Q: A tryptophan on a strand of CutA, the divalent-cation tolerance protein of a Myxococcales bacterium, marks the site that this antibody Fv faces.

The target sequence is: MRIILSTHPTENAHSFAEQLVNEGLAGCIQVQERATSIYRWQGATHREVESLLTIKTPTEMVSKLRTRFLELHPYEVPEFLPLSVDETLANQTYLDWLRGLDSNTG

The starting design is: VH: EVQLVESGGGLVQPGGSLRLSCAASGYTLNIGRVNWVRQAPGKGLEWVGWILVDLDFATYAADFKRRFTFSLDTSKSTAYLQMNSLRAEDTAVYYCAKRTNEIKSSHQYFDVWGQGTLVTVSS VL: DIQMTQSPSSLSASVGDRVTITCSASQDIYGNLNWYQQKPGKAPKVLIYFADKLESGVPSRFSGSGSGTDFTLTISSLQPEDFATYYCQQAFNGLYTFGQGTKVEIK

This is the structural model for those sequences.
């Protein structure tokens, strides 16, 4: 199980997230609007408002997710930062749901 | 001033191959995407695909995936389009184009285009 | 794939006329629509981006509108230098599909 930290322009953040979930590439994506990113680019400090994405997906899906993410993402240098999850300490029912195992038991 | 210059166009027989170059000047080709667009004589614009420079990752329009390959030489600030198994319908002016140079922009339009290079595929 | 249908394919108008060109997407593209002008023998040049935003240096007689699947380019008072072909382009799904083009001829 991986958590991917990412961002997206607010205008299309929800539709981008829905597309990835509907294609089966992520179990859940949380969209938080109105984050201010402060960064240096071409010798200047920039301030941009965007949305944060927290993408939750099985580890085996990350490669396919990354490919599709790069195809769809509007940024020149899109953020795609995978984080490990300590599954032994996690809520196992939640992890099963993210993997889609609950669809086979209900 | 940012400029893109295509080269390598010419006359080629059906089934042949040709490599086009897109040389960048006024910036270093080390980040972002290089797009390829073609236009058959008297026809509209057709997007061929792009290559993402820093990840060496490419996306192609469906009709081109098997016959066309993008590559880069970042040391020469040059992108390449390798065309194989050429057909008469591949006759076109081929442009390279770059998107706006903002790393966090939702605005995805092509702000710099080359002048194009003509590829003619005929017997 | 997202298909872009542009209308009309060509038109003739007089200097000073109001000209409209439409572009329809096969699905919602969430405002990710660009308009380009191309003159014979030249590379295309962007006029409007993100449906309604005017590129720097483009005359204010050009404007864009629309949302969802339907978009319009308007030239409020056609000038002789506006003889060109105009293309819409979707930029939503990373596959940058162009419309078929509209040739504008000045009478």
């Amino acid at each position: 199980m991986r958590i991917i930290l990412s961002t997206h322009p607010t205008e299309n953040a929800h539709s981008f997230a829905e597309q990835l979930v509907n294609e089966g590439l992520a179990g859940c994506i949380q969209v938080q609007e109105r984050a201010t990113s402060i960064y240096r680019w071409q010798g200047a400090t920039h301030r941009e408002v965007e949305s944060l994405l927290t993408i939750k997906t099985p580890t085996e899906m990350v490669s396919k997710l990354r490919t599709r993410f790069l195809e769809l993402h509007p940024y020149e240098v899109p953020e795609f930062l995978p984080l490990s999850v300590d599954e032994t300490l996690a809520n196992q029912t939640y992890l099963d749901w993210l993997r889609g195992l609950d669809s086979n038991t209900g | 001033e940012v400029q893109l210059v295509e080269s390598g166009g010419g006359l080629v027989q059906p089934g042949g191959s040709l490599r086009l170059s897109c040389a960048a000047s006024g910036y270093t080709l080390n980040i972002g995407r290089v797009n390829w667009v073609r236009q058959a004589p008297g026809k509209g614009l057709e997007w061929v695909g792009w290559i993402l420079v820093d990840l060496d990752f490419a996306t192609y329009a469906a009709d081109f995936k098997r016959r066309f390959t993008f590559s880069l030489d970042t040391s020469k600030s040059t992108a390449y389009l390798q065309m194989n198994s050429l057909r008469a319908e591949d006759t076109a002016v081929y442009y390279c184009a770059k998107r706006t140079n903002e790393i966090k922009s939702s605005h995805q339009y092509f702000d710099v285009w080359g002048q194009g290079t003509l590829v003619t595929v005929s017997s | 794939d997202i298909q872009m249908t542009q209308s009309p394919s060509s038109l003739s108008a007089s200097v000073g006329d109001r000209v409209t060109i439409t572009c329809s997407a096969s699905q919602d593209i969430y405002g990710n629509l660009n308009w380009y002008q191309q003159k014979p023998g030249k590379a295309p040049k962007v006029l409007i981006y993100f449906a309604d935003k005017l590129e720097s240096g483009v005359p204010s007689r050009f404007s864009g509108s629309g949302s969802g699947t339907d978009f319009t380019l308007t030239i409020s008072s056609l000038q002789p230098e506006d003889f060109a072909t105009y293309y819409c382009q979707q930029a939503f799904n990373g596959l940058y599909t162009f419309g078929q083009g509209t040739k504008v001829e000045i009478k």

How do the two meet?

A: That tryptophan, W41, lies against VH I31 and VH I103, while VH R99 and VH K104 form salt bridges with E76 and E50. Binder residues carry VH or VL, unlabelled residues belong to the target, and numbering runs sequentially along each chain. Every structure and outcome here comes from comparing computed predictions, and none is measured.

Q: The first mutant changes F to L at both VH position 57 and VL position 92. The VH ring rests on T67, L70 and E71, and the VL ring on N12. What happens?

A: It ranks worse, so the starting design remains the running best. No reliable binding arrangement emerges, and the loss cannot be assigned to either mutation.

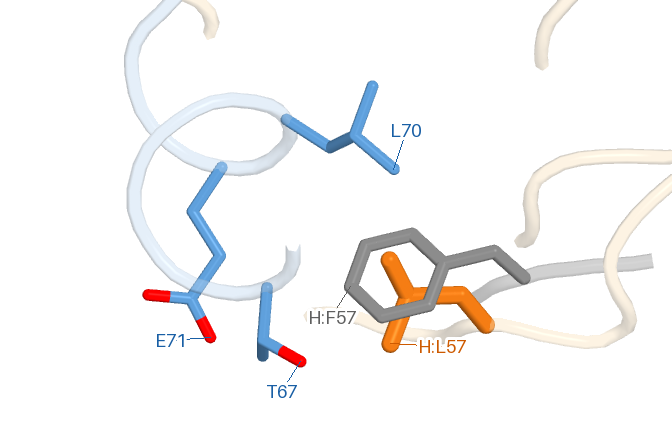
F to L at VH position 57 beside T67, L70 and E71, with the old side chain gray, the new one orange and target residues blue. Each close-up shows one of several predicted models, with close polar atoms joined by dashes; a bond that most other predictions lack is treated as absent in the text.

Q: What about N to F at VH position 101, with F to H at VL position 92? The asparagine only grazes W41 and Q42, and the phenylalanine touches N12.

A: Predicted affinity increases, and both mutations carry forward. VH F101 lies against W41, E76 and V77, while VL H92 hydrogen-bonds to N12. Covering the nonpolar W41 and V77 with a ring plausibly helps, though the new polar bond may contribute too.

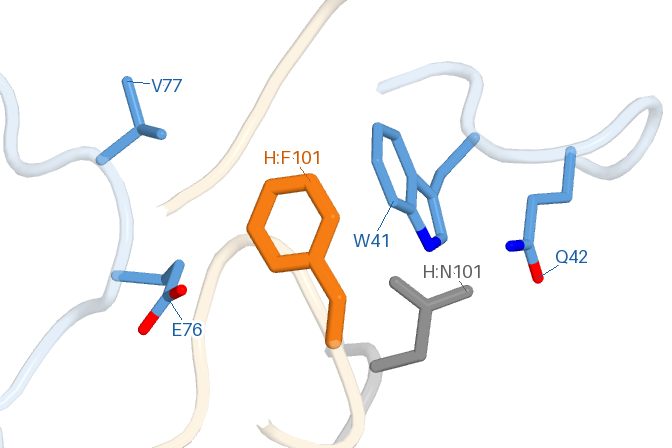
N to F at VH position 101, beside W41, Q42, E76 and V77.

Q: Next, VH takes T to S at position 59, F to W at 101 and S to P at 106. The threonine touches E71, the phenylalanine W41, E76 and V77, and the serine P74. How does that rank?

A: Lower, so it is set aside. VH S59 has no lasting contact, VH W101 misses V77, and VH P106 meets P9. VH R33 also trades its bonds to the Y75 and E76 backbone for one to L70. Any of these changes could matter.

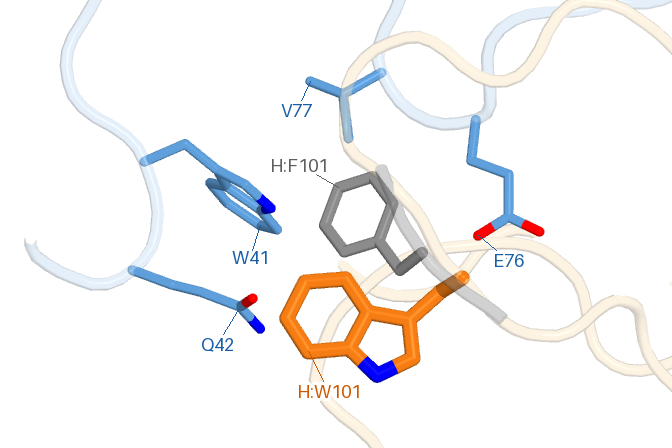
F to W at VH position 101, near W41, Q42, E76 and V77.

Q: VH L55 brushes R66 and L70, and VL L95 sits against E71. What follows from L to N at VH position 55 and L to P at VL position 95?

A: The predicted effect is negative. VH N55 only skims R66, and VL P95 loses touch with the target. Giving up the packing on E71 may be the cost, but neither mutation is isolated.

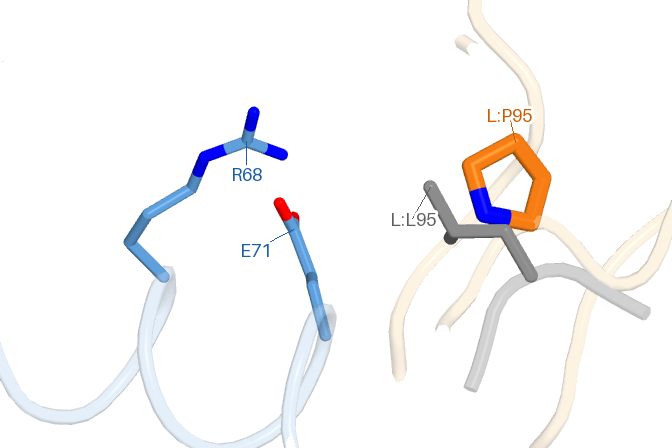
L to P at VL position 95, with R68 and E71.

Q: In VL, what do Y to E at position 30 and N to S at 93 do? The tyrosine lies on E11 and N12, the asparagine on L72.

A: This mutant ranks worse. VL S93 keeps L72, but VL E30 retains only N12, and VL H92 loses its hold on that residue. A likely factor is repulsion between the new glutamate and E11.

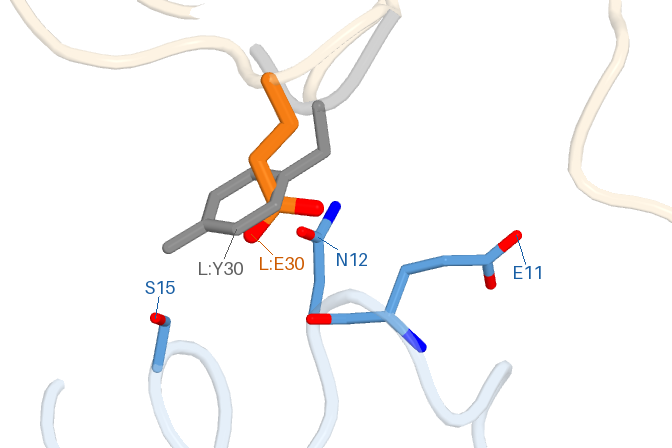
Y to E at VL position 30, near E11, N12 and S15.

Q: And S to D at VH position 105, with N to Y at VL position 93? The serine is at the fringe of P74 and Y75, and the asparagine still touches L72.

A: Predicted affinity decreases. VH D105 stays peripheral, while VL Y93 hydrogen-bonds to S15 and the F16 backbone and rests on F16 and L72. However, VH R33 loses its hydrogen bonds with E76, which may outweigh those gains.

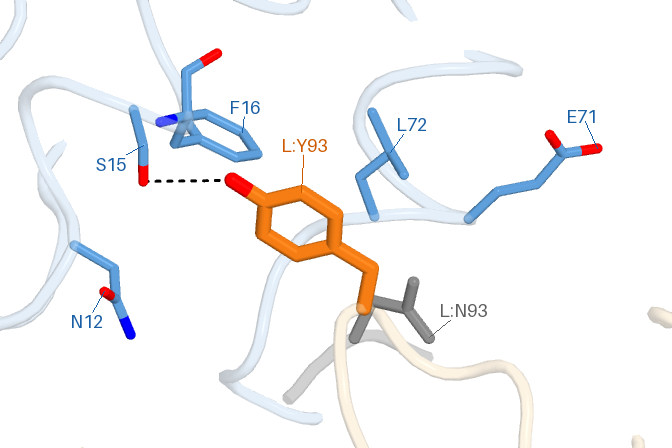
N to Y at VL position 93, among N12, S15, F16 and L72.

Q: Now VH takes I to V at position 31, F to K at 57 and I to P at 103. Beforehand, VH I31 touches V77, VH F57 touches T67 and L70, and VH I103 touches Y39 and W41. What is the result?

A: It ranks higher and becomes the running best. The antibody shifts on the target: VH K57 forms a salt bridge with E71, VH R33 gains one with E76, and VH V31 makes only faint contact. VH P103 keeps W41 and hydrogen-bonds to Y39 through its backbone. Better charge pairing and a stiffer loop are both plausible causes.

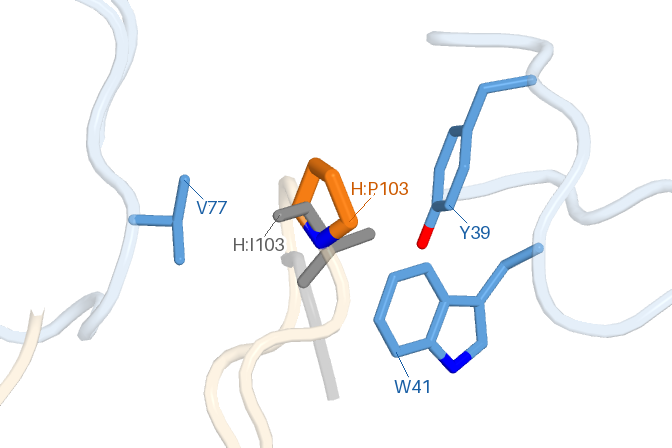
I to P at VH position 103, beside Y39, W41 and V77.

Q: What of G to R at position 32, R to S at 33 and L to Y at 52, all in VH? The glycine grazes E76, the arginine pairs with E76 and bonds to the L70 backbone, and the leucine rests on L70.

A: The mutant ranks far worse. Its placement is too uncertain to show contacts. Losing the arginine is a reasonable suspect, although two bulkier residues arrive with that change.

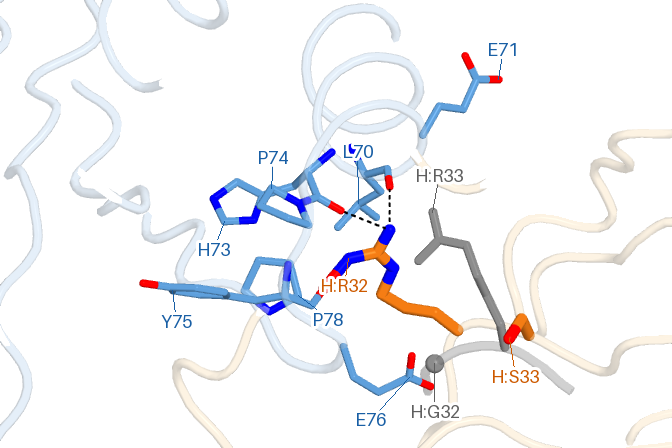
R to S at VH position 33 and G to R at VH position 32, near L70, H73, Y75 and E76.

Q: Another VH mutant has R to M at position 33, F to W at 101 and S to I at 105. The arginine holds E76 and L70, the phenylalanine covers E76 and V77, and the serine skims Y39 and Y75. How does it fare?

A: Predicted affinity decreases sharply, again without a dependable complex. Methionine is long but uncharged, so the missing salt bridge could be responsible, though the other mutations cloud that reading.

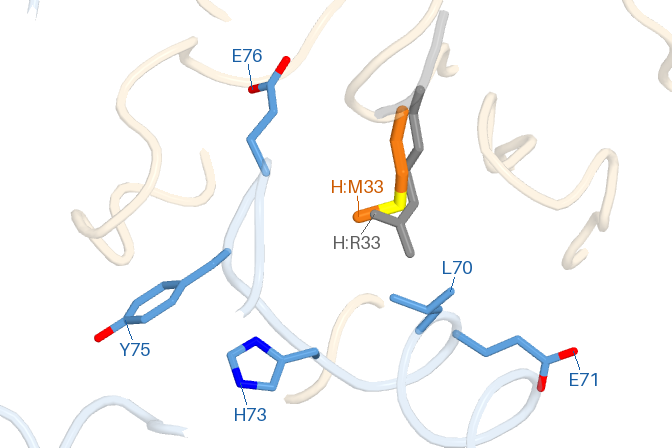
R to M at VH position 33, with L70, H73, Y75 and E76.

Q: What does R to F at VH position 33 do alone, replacing that same partner of E76 and L70?

A: The predicted effect is strongly negative, and no trustworthy arrangement is found. This time the loss belongs to one position. A phenyl ring offers neither positive charge nor hydrogen-bond donors, which suggests that the interface depends on the arginine's polar chemistry.

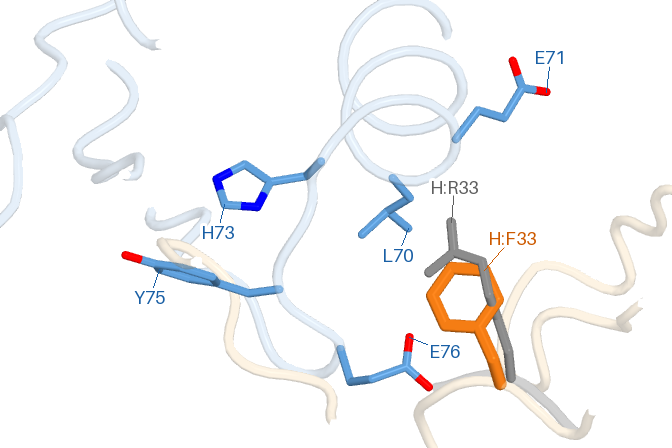
R to F at VH position 33, laid onto the earlier design's pose beside L70, H73, Y75 and E76.

Q: VH L52 rests on L70, and VH S106 lightly touches P9 and Y75. What about L to R at position 52 with S to I at 106?

A: It ranks lower. VH R52 bonds to the L70 backbone and VH I106 meets Y75, but VH R33 loses its own bond to L70, and VH D54 its salt bridge with R66. The new arginine may be displacing useful contacts.

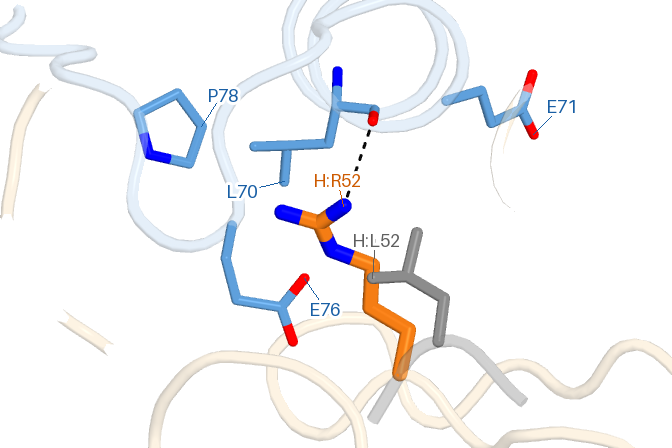
L to R at VH position 52, near L70, E71, E76 and P78.

Q: VH K104 forms salt bridges with E50 and E79, hydrogen-bonds to T7, and lies against S37, Y39, E48 and E50. What does K to H at position 104 do?

A: It ranks better and is the new running best. VH H104 keeps the packing with S37, Y39 and E50 and hydrogen-bonds to E50, without either salt bridge. The contacts alone do not explain the gain. Perhaps a compact, mostly neutral ring is easier to bury here than a charged amine.

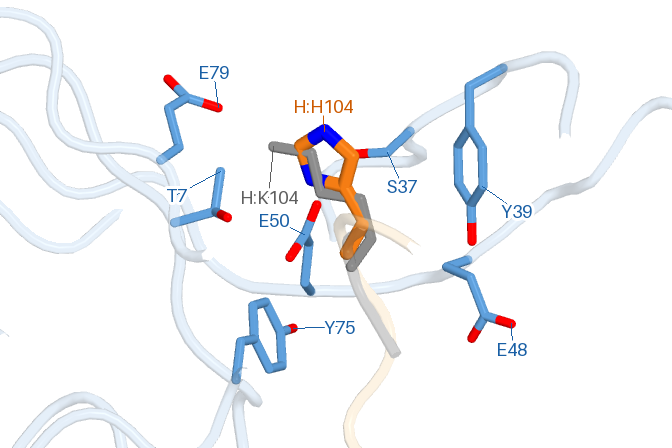
K to H at VH position 104, among T7, S37, Y39, E50 and E79.

Q: Next in VH come D to E at position 54 and S to P at 105. The aspartate pairs with R66 and touches L70, while the serine skims Y39 and Y75. What happens?

A: The mutant ranks far lower. VH E54 keeps R66 but leaves L70, and VH P105 meets E48, E50 and Y75. Nearby, VH E102 loses its hydrogen bond to H46, and VH P103 its bond to Y39. Proline may bend the loop unfavorably, though the longer acid could also cost something.

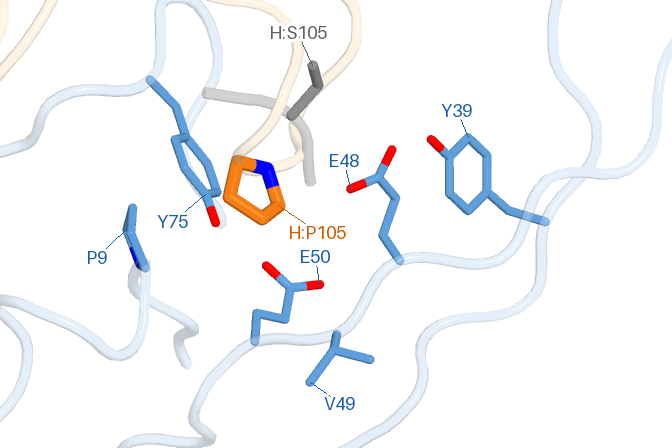
S to P at VH position 105, beside Y39, E48, E50 and Y75.

Q: How about S to D at VH position 106, with Y to K at VL position 30? By now the serine rests on Y75, and the tyrosine has no stable contact.

A: Predicted affinity increases, and both mutations are kept. VH D106 stays on Y75, while VL K30 forms a salt bridge with E11. Charge pairing is a likely reason and fits the poorer result with glutamate at that VL position, but neither substitution appears alone.

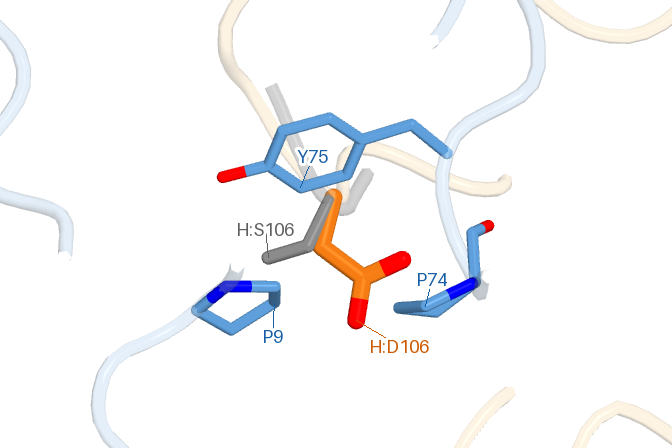
S to D at VH position 106, with P9, P74 and Y75.

Q: VH L55 now lies along T67, L70 and E71. What is the effect of L to E at position 55?

A: The predicted effect is strongly negative. VH E55 hydrogen-bonds to T67 but gives up L70 and E71. This helix face probably prefers nonpolar cover to an acid near E71, consistent with the earlier asparagine mutant also ranking lower.

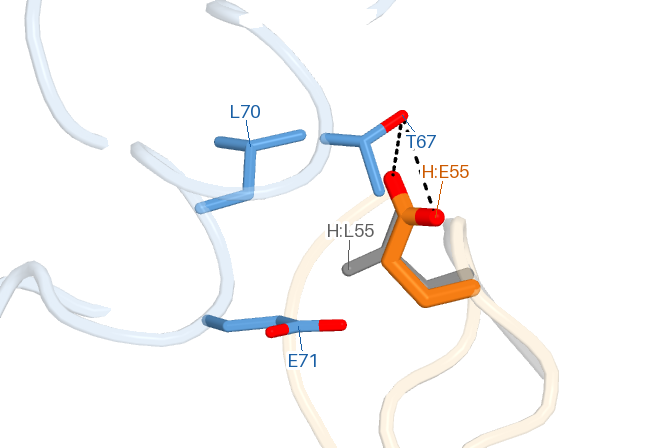
L to E at VH position 55, beside T67, L70 and E71.

Q: What about G to P at position 32, T to H at 100 and P to F at 103 in VH? The glycine brushes E76, the threonine brushes W41 and E76, and the proline sits on Y39 and W41, bonding to Y39.

A: It ranks far worse. VH P32 presses on E76, and VH H100 remains marginal. VH F103 covers W41 and V77 but abandons Y39. VH E102 also loses its bond to Y39, and VH R33 its backbone bond to E76, so disturbance at either spot may be responsible.

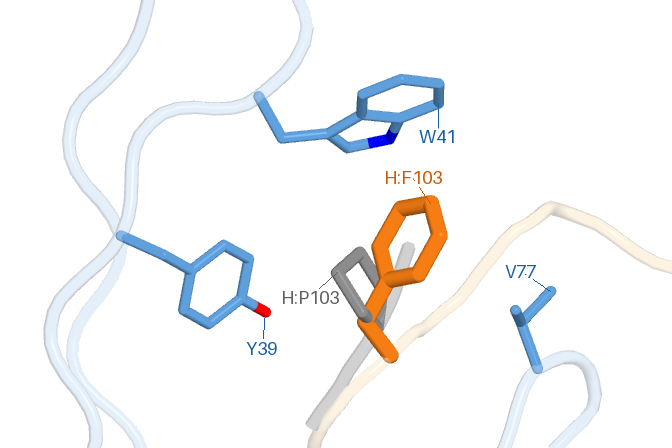
P to F at VH position 103, near Y39, W41 and V77.

Q: And D to S at position 54, E to S at 102 and H to K at 104 in VH? The aspartate contacts R66 and L70, the glutamate Y39, W41 and H46, and the histidine S37, Y39 and E50.

A: Predicted affinity decreases greatly. VH K104 regains its salt bridges, but VH S54 loses R66 and VH S102 keeps only W41. Lysine already ranks below histidine here, and removing the two acids' contacts probably adds to the loss.

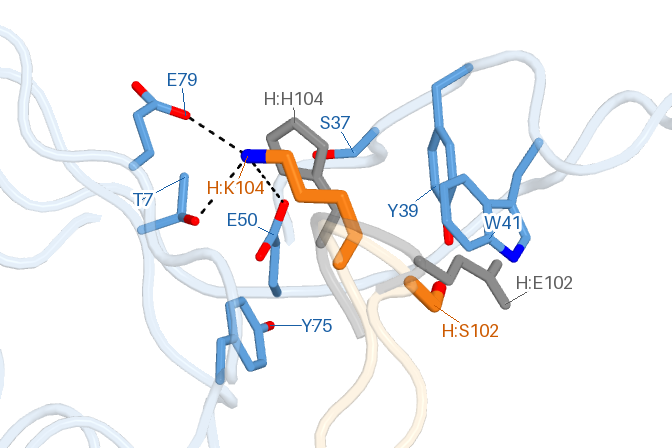
H to K at VH position 104 and E to S at VH position 102, among S37, Y39, W41, E50 and E79.

Q: Which design is best overall?

A: The one that gains VH D106 and VL K30, on top of VH V31, VH K57, VH F101, VH P103, VH H104 and VL H92. It ranks far better than the start, and its interface is predicted with confidence.

Its sequence is: VH: EVQLVESGGGLVQPGGSLRLSCAASGYTLNVGRVNWVRQAPGKGLEWVGWILVDLDKATYAADFKRRFTFSLDTSKSTAYLQMNSLRAEDTAVYYCAKRTFEPHSDHQYFDVWGQGTLVTVSS VL: DIQMTQSPSSLSASVGDRVTITCSASQDIKGNLNWYQQKPGKAPKVLIYFADKLESGVPSRFSGSGSGTDFTLTISSLQPEDFATYYCQQAHNGLYTFGQGTKVEIK

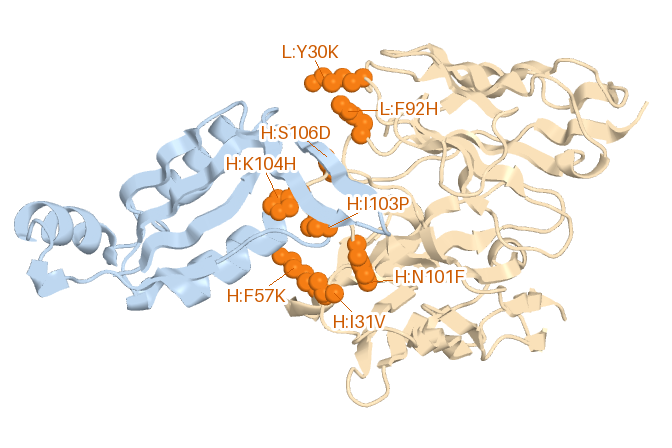
The whole final complex, with the target pale blue, the binder pale orange and side chains that differ from the start as orange spheres.

Q: What does this target want from a binder?

A: The predictions favor positive partners for several glutamates: VH R33 and VH R99 at E76, VH K57 at E71, and VL K30 at E11. At E50, though, they prefer histidine to lysine at VH position 104. Along the helix, they favor nonpolar VH L55, with acidic VH D54 facing R66. Around Y39, W41 and V77, they favor aromatic VH F101, hydrogen-bonding VH E102 and compact VH P103.

The evidence is cleanest at VH positions 33, 55 and 104, where single mutations isolate the effect. The rest comes from contacts and combined mutations. The predictions argue against replacing VH R33 or putting an acid at VH position 55. More tentatively, they disfavor an acid beside E11 and loop changes that gain packing at the expense of hydrogen bonds to Y39 or E76.